Shaping a Minibinder for the AXH Domain of Ataxin-1-like

A protein surface that mixes oily side chains with polar and charged ones poses a double problem: a binder must cover the nonpolar groups without stranding the polar ones away from water or a hydrogen-bond partner. The AXH domain of human Ataxin-1-like presents such a surface, formed mostly by strands and loops, and its partner here is a helical minibinder of 92 residues.

Target sequence: PPPITSSHLPSHFMKGAIIQLATGELKRVEDLQTQDFVRSAEVSGGLKIDSSTVVDIQESQWPGFVMLHFVVGEQQSKVSIEVPPEHPFFVYGQGWSSCSPGRTTQLFSLPCHRLQVGDVCISISLQSLNSN

Starting binder: LPYEDMTPKQKKRVPAAVLLFTQQFNFYKGIEKYYREIVERDGGLSPGEREGLEYQIGSVAKLLVTVERVVPADHPLTVKVRALKDRMEALL

Predicted starting complex, target first:
């Protein structure tokens, strides 16, 4: 096969990758919409979609990383993570987003919005991940 | 970080941290699968693919530091993240 480009290539987030939703439906990753996450949570017996709201975005002590602060759950627990700026998140009502959307699009070929304070990030549930 | 050594504030935040960190774990689990399939298909990684995997291992290493700081060391998530990093390293 031809050489893969220098982009950092997670299989679930490259344009064209096929994801099987909990509904059984197959979709390309770039075609995911908020409703796909909602329906997947419903059919998996979940009563609510898992979500985390961005409350602050800061430089990380690790060069080239971003510190993201989220509030999670009904008790609004504050939890922080440090990720590369291109790390993609799916934002409710908006779609794929990151702290560096141009870099994310370059790496994953996904249309990407700028992640901002107030954005509600939702998780993707992939049926086969737990087999490993 | 043994659970018994955690303050009440640290213990209270563990469930929310586990939810958020599980999302990050699943992201990197997909990355491991991608590279593992290349190795299975091709018998190894090209120089560019190797560089890409090394970048992602660095990111998982930082996630693991974060997880270990917040979540008990013997929690299934902590064990899974550590094992994931090891599996990714084995592909180099």
């Amino acid at each position: 096969p031809p050489p893969i480009t220098s982009s950092h290539l997670p299989s679930h987030f490259m344009k064209g990758a096929i994801i099987q939703l909990a509904t059984g439906e197959l979709k390309r990753v770039e075609d995911l919409q908020t409703q796909d996450f909602v329906r997947s949570a419903e059919v998996s017996g979940g009563l609510k979609i898992d979500s985390s709201t961005v409350v602050d975005i800061q430089e990380s002590q690790w060069p080239g990383f971003v510190m993201l602060h989220f509030v999670v759950g009904e008790q609004q627990s504050k939890v922080s993570i440090e990720v590369p700026p291109e790390h993609p998140f799916f934002v409710y009502g908006q779609g794929w987003s990151s702290c560096s959307p141009g870099r994310t699009t370059q790496l994953f070929s996904l249309p990407c919005h700028r992640l901002q304070v107030g954005d509600v990030c939702i998780s993707i549930s992939l049926q086969s991940l737990n087999s490993n | 970080l043994p659970y018994e050594d955690m303050t009440p504030k640290q213990k209270k935040r563990v469930p929310a941290a586990v939810l958020l960190f599980t999302q990050q774990f699943n992201f990197y689990k997909g990355i491991e699968k991608y590279y593992r399939e290349i190795v299975e298909r091709d018998g190894g990684l090209s120089p560019g693919e190797r560089e890409g995997l090394e970048y992602q291992i660095g990111s998982v290493a930082k996630l693991l530091v974060t997880v270990e700081r917040v979540v008990p060391a013997d929690h299934p998530l902590t064990v899974k993240v550590r094992a994931l990093k090891d599996r990714m390293e084995a592909l180099l």

The structures and binding effects described here, however plausible, are computed rather than measured. Each variant is made from the best design so far, called the incumbent, and compared with it.

Variant 1. Changing binder Lys29 to Asn and Ile31 to Tyr is predicted to reduce affinity relative to the starting design. Both lie in helix 1. Position 29 gives up its contact with target Asn132, while Tyr31 reaches target Leu9 and Pro10, where isoleucine had no steady partner. The binder shifts, and its Leu20, Gln23 and Tyr28 lose contact with target Ile81, Ser123 and His87, respectively. These losses may outweigh the gains, and neither change is kept.

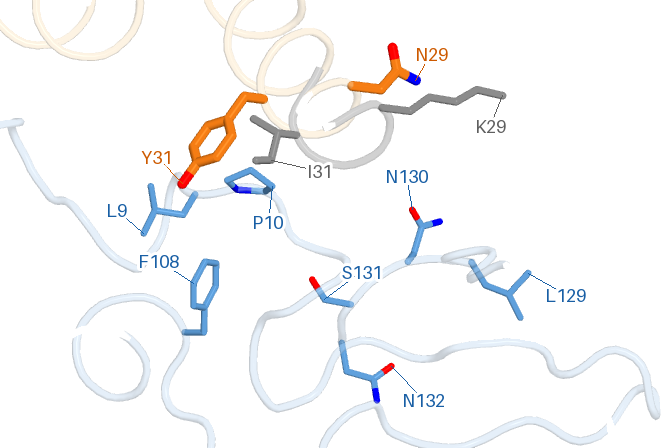
Ile31 to Tyr and Lys29 to Asn, with old side chains in gray, new ones in orange, and target residues including Leu9, Pro10 and Asn132 in blue. Dashes in these pictures mark polar contacts in a single prediction; the text goes by what most predictions agree on, which may be fewer bonds.

Variant 2. The model says Lys29 to Ala alone strengthens the interface. The contact with target Asn132 again disappears and the binder shifts, so no new contact explains the gain. Alanine favors helices far more than asparagine does, which may contribute. This variant becomes the incumbent.

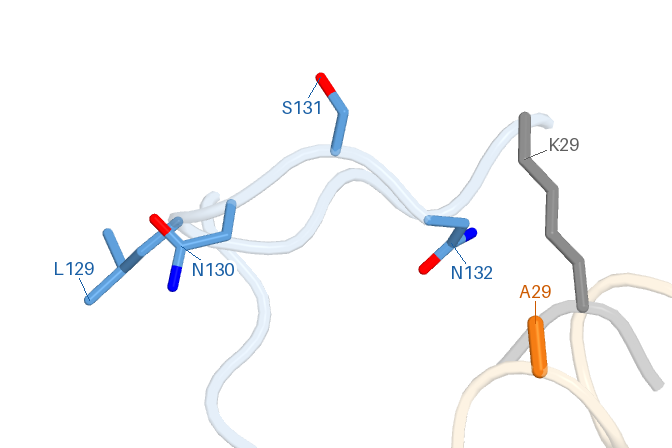
Lys29 to Ala, shown with target Leu129 through Asn132.

Variant 3. For Tyr34 to Thr with Arg69 to Val, the prediction is strongly affinity-reducing. In the incumbent, Tyr34 of helix 1 rests against target His12 and Phe13, while Arg69 of helix 2 only grazes target Trp62. The variant cannot be placed reliably on the target. Loss of the aromatic packing is a plausible cause, although the two changes are not separated. Both are discarded.

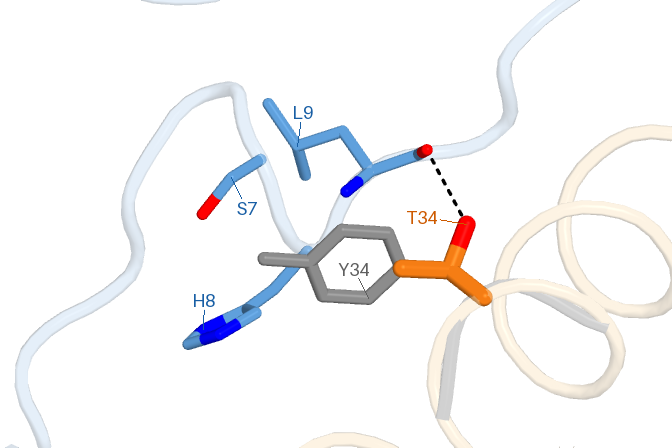
Tyr34 to Thr, with the old binder overlaid on the new pose beside target Ser7, His8 and Leu9.

Variant 4. Tyr34 to Gly with Leu77 to Phe, compared with the incumbent, is predicted to reduce affinity sharply. Binder Leu77, in helix 3, has no lasting target contact to lose. Glycine, however, removes the ring that meets target His12 and Phe13, and it can loosen a helix. No dependable binding geometry emerges, and either change could contribute. The incumbent stands.

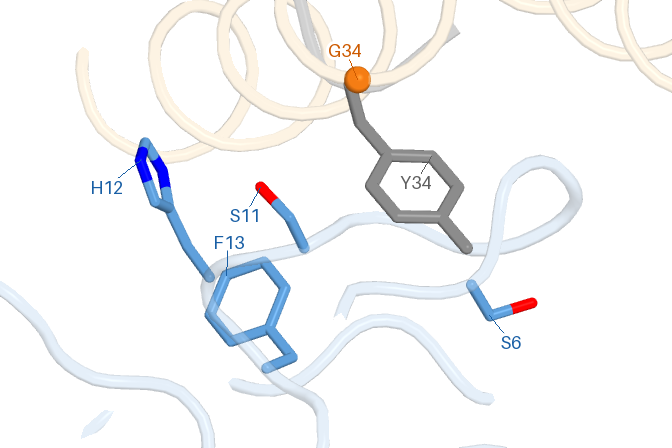
Tyr34 to Gly, shown with target Ser11, His12 and Phe13.

Variant 5. The model says Lys12 to Asn with Lys33 to Glu weakens the interface. In helix 1, position 12 loses its light touch on target Gln75 and Ser77, while the previously unengaged position 33 gains a hydrogen bond to target Ser11. Further hydrogen bonds form elsewhere, so the contacts do not explain the decline. Both lysines stay.

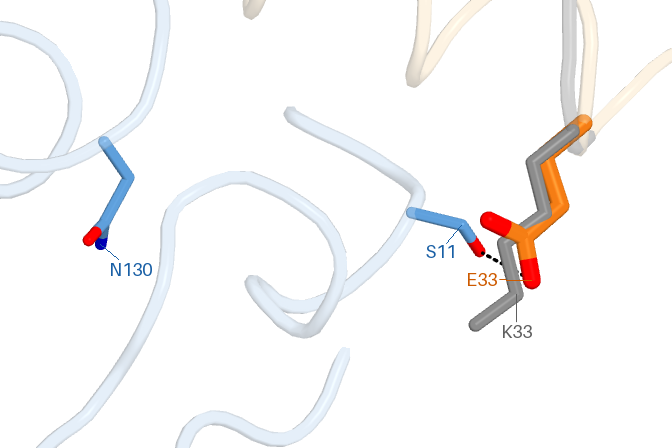
Lys33 to Glu, shown with target Ser11 and Asn130.

Variant 6. For Tyr34 to Glu alone, the computed effect is strongly affinity-reducing. A carboxylate replaces the ring lying against target His12 and Phe13, and the model finds no convincing placement for the binder. This isolates position 34 and suggests that the target loop prefers a sizable nonpolar surface to a charge that is costly to bury. Tyr34 is retained.

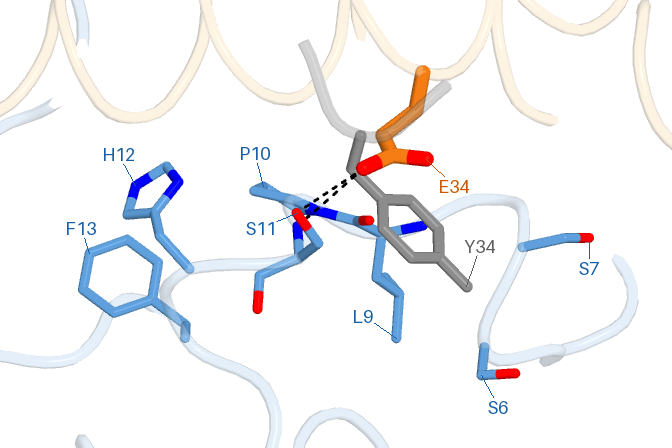
Tyr34 to Glu, shown with target Leu9 through Phe13.

Variant 7. Arg13 to Glu, compared with the incumbent, is predicted to reduce affinity greatly. Either side chain at this helix 1 position only brushes target Lys78 and Val79, and glutamate forms no salt bridge with the lysine. The binder moves, gaining some contacts but losing the packing of its Gln24, Phe27 and Tyr55 against target His87, Phe108 and Glu86, respectively. The penalty may come from this repositioning. The variant is set aside.

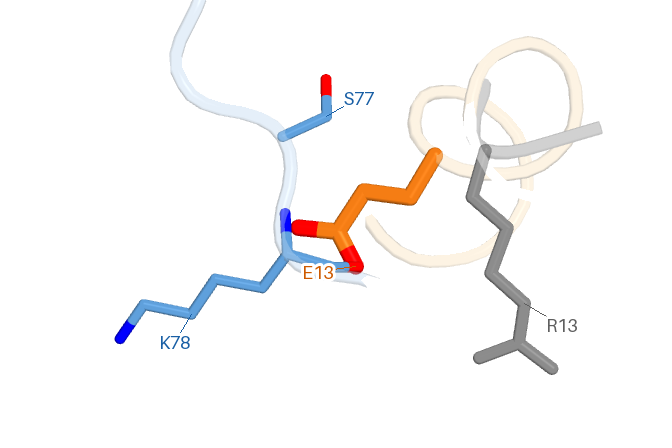
Arg13 to Glu, shown with target Ser77 and Lys78.

Variant 8. The model says Tyr28 to Leu with Glu49 to Arg severely weakens the interface. In the incumbent, Tyr28 of helix 1 leans on target His87, whereas Glu49 of helix 2 has no steady target partner. The variant's placement is uncertain. Either the lost ring or the charge reversal could be responsible, and neither change is carried forward.

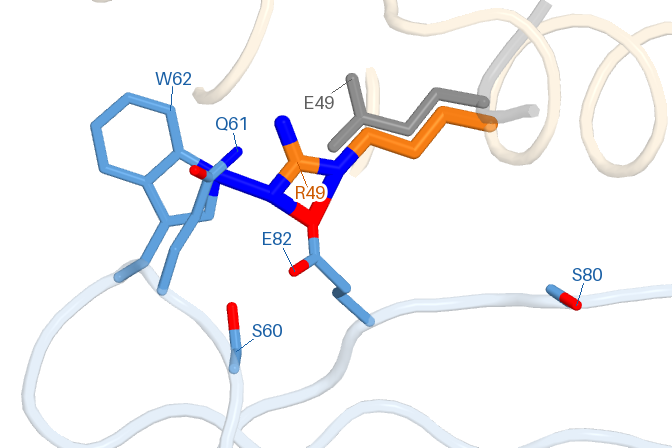
Glu49 to Arg, with the old binder overlaid on the new pose beside target Trp62, Ser80 and Glu82.

Variant 9. For Arg13 to Glu with Lys62 to His, the prediction is affinity-enhancing. In helix 2, His62 keeps the lysine's contacts with target Trp62 and Phe65 and adds packing and a hydrogen bond to target Glu82. An imidazole suits such a site, being both aromatic and polar. The binder shifts, leaving its Glu13 without a steady contact. Since Arg13 to Glu alone fares badly, histidine probably drives the gain, though it is not tested alone. Both changes enter the incumbent.

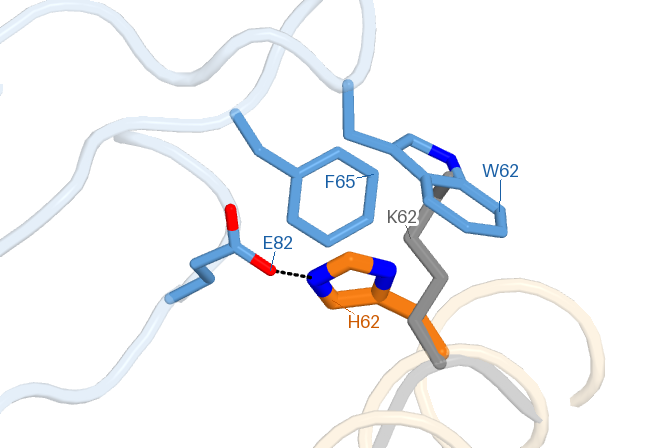
Lys62 to His, shown with target Trp62, Phe65 and Glu82.

Variant 10. Ser59 to Asn with Thr66 to Gln, compared with the incumbent, is predicted to enhance affinity. Both changes lengthen polar side chains on helix 2. Asn59 settles against target Pro84, which serine scarcely reached. Gln66 retains the packing against target Glu82 and adds a hydrogen bond to its backbone. The added reach seems to outweigh a hydrogen bond lost between binder Gln23 and target Ser123 as the binder shifts. The pair is carried forward.

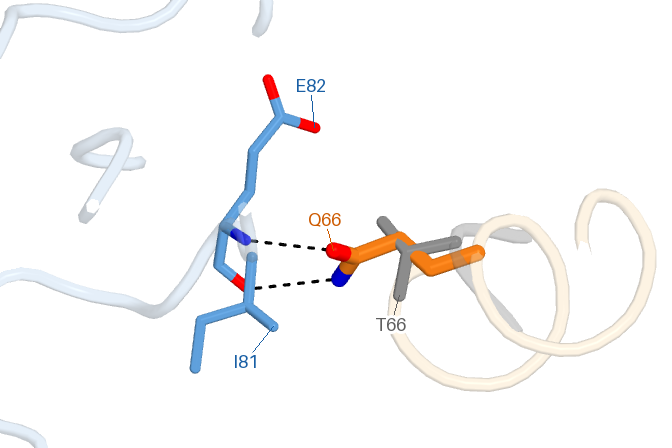
Thr66 to Gln, shown with target Ile81 and Glu82.

Variant 11. The model says Lys33 to Asn with Tyr34 to Leu leaves the interface about as strong as before. Position 33 is unengaged in both designs. Tyr34 now lies against target Leu9, Pro10, Ser11 and Met14, while Leu34 covers target Pro10, His12 and Phe13. In this setting, nonpolar bulk appears sufficient without a ring. The incumbent remains.

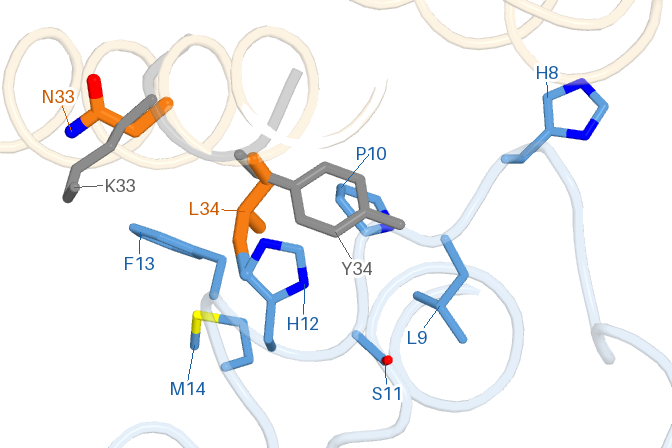
Tyr34 to Leu and Lys33 to Asn, shown with target His8 through Met14.

Variant 12. For Ile31 to Tyr, the computed effect is roughly affinity-neutral. Isoleucine skims target His12, Phe13 and Phe108, whereas tyrosine makes fuller contact with Phe108. Binder Gln24 meanwhile loses its packing against target His87, so gains and losses may cancel. The change is not adopted.

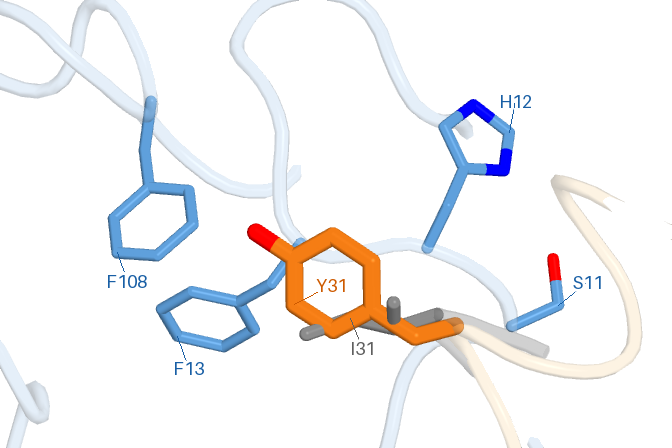
Ile31 to Tyr, shown with target His12, Phe13 and Phe108.

Variant 13. Asn59 to Val, compared with the incumbent, is predicted to preserve affinity. Valine keeps the contact with target Pro84 and adds target Phe65, but the binder shifts and its Phe27 leaves target Phe13. Reaching the proline may matter more than polarity here. Asn59 stays.

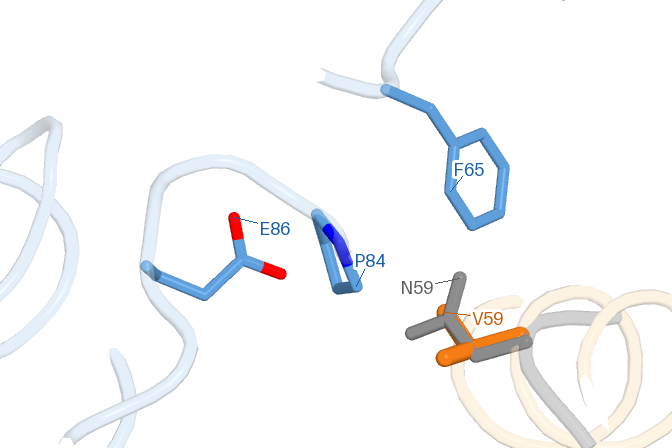
Asn59 to Val, shown with target Phe65, Pro84 and Glu86.

Variant 14. The model says Glu13 to Ser with Phe21 to Met leaves interface strength essentially intact. Position 13 remains at the fringe of target Lys78 and Val79. Further along helix 1, methionine meets target Ile81 as phenylalanine did, despite a shift of the binder, suggesting that a flexible nonpolar chain can serve there. The incumbent is unchanged.

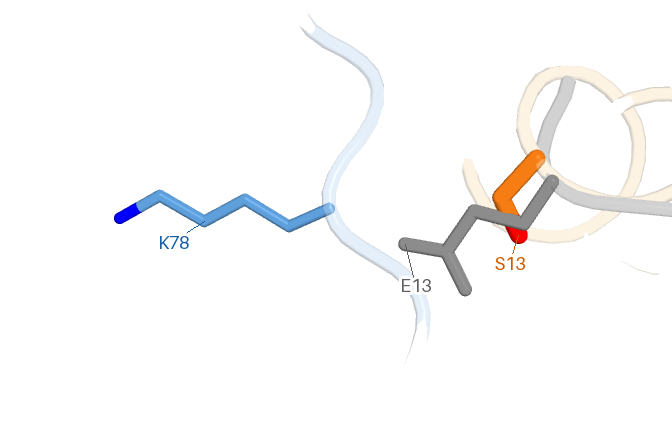
Glu13 to Ser, shown with target Lys78.

The best design is variant 10, which carries Arg13 to Glu, Lys29 to Ala, Ser59 to Asn, Lys62 to His and Thr66 to Gln. Its interface is modelled with confidence, and it is predicted to bind far better than the start.

Final binder: LPYEDMTPKQKKEVPAAVLLFTQQFNFYAGIEKYYREIVERDGGLSPGEREGLEYQIGNVAHLLVQVERVVPADHPLTVKVRALKDRMEALL

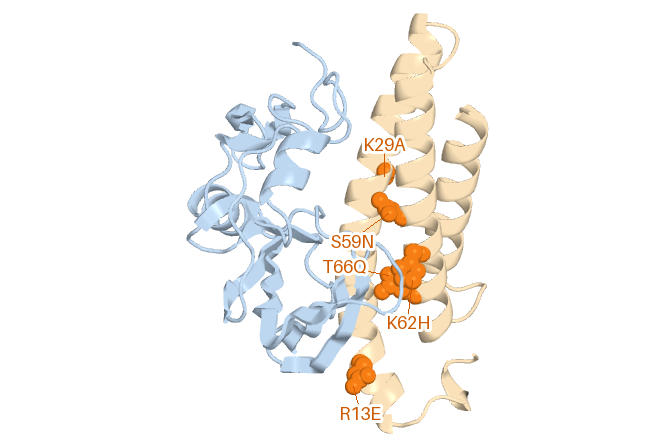
The final complex, with the target in pale blue, the binder in pale orange and side chains that differ from the start as orange spheres.

The predictions favor a largely nonpolar face on helix 1. Binder Ala16, Leu20 and Phe21 together cover the target's strand residues Phe70, Val72, Val79 and Ile81, while binder Phe27 sits among target Phe13, His87, Pro88 and Phe108. Binder position 21 also accepts methionine, position 29 does well with alanine, and position 34 calls for hydrophobic bulk, either tyrosine or leucine.

On helix 2, they favor packing combined with hydrogen bonding: binder Tyr55 with target Glu86 and Arg103, and binder His62 and Gln66 with target Glu82. Asparagine or valine at binder position 59 covers target Pro84. The predictions argue against small or acidic residues at binder position 34, and for caution in replacing binder Tyr28 or reversing peripheral charges, whose effects can depend on the rest of the interface.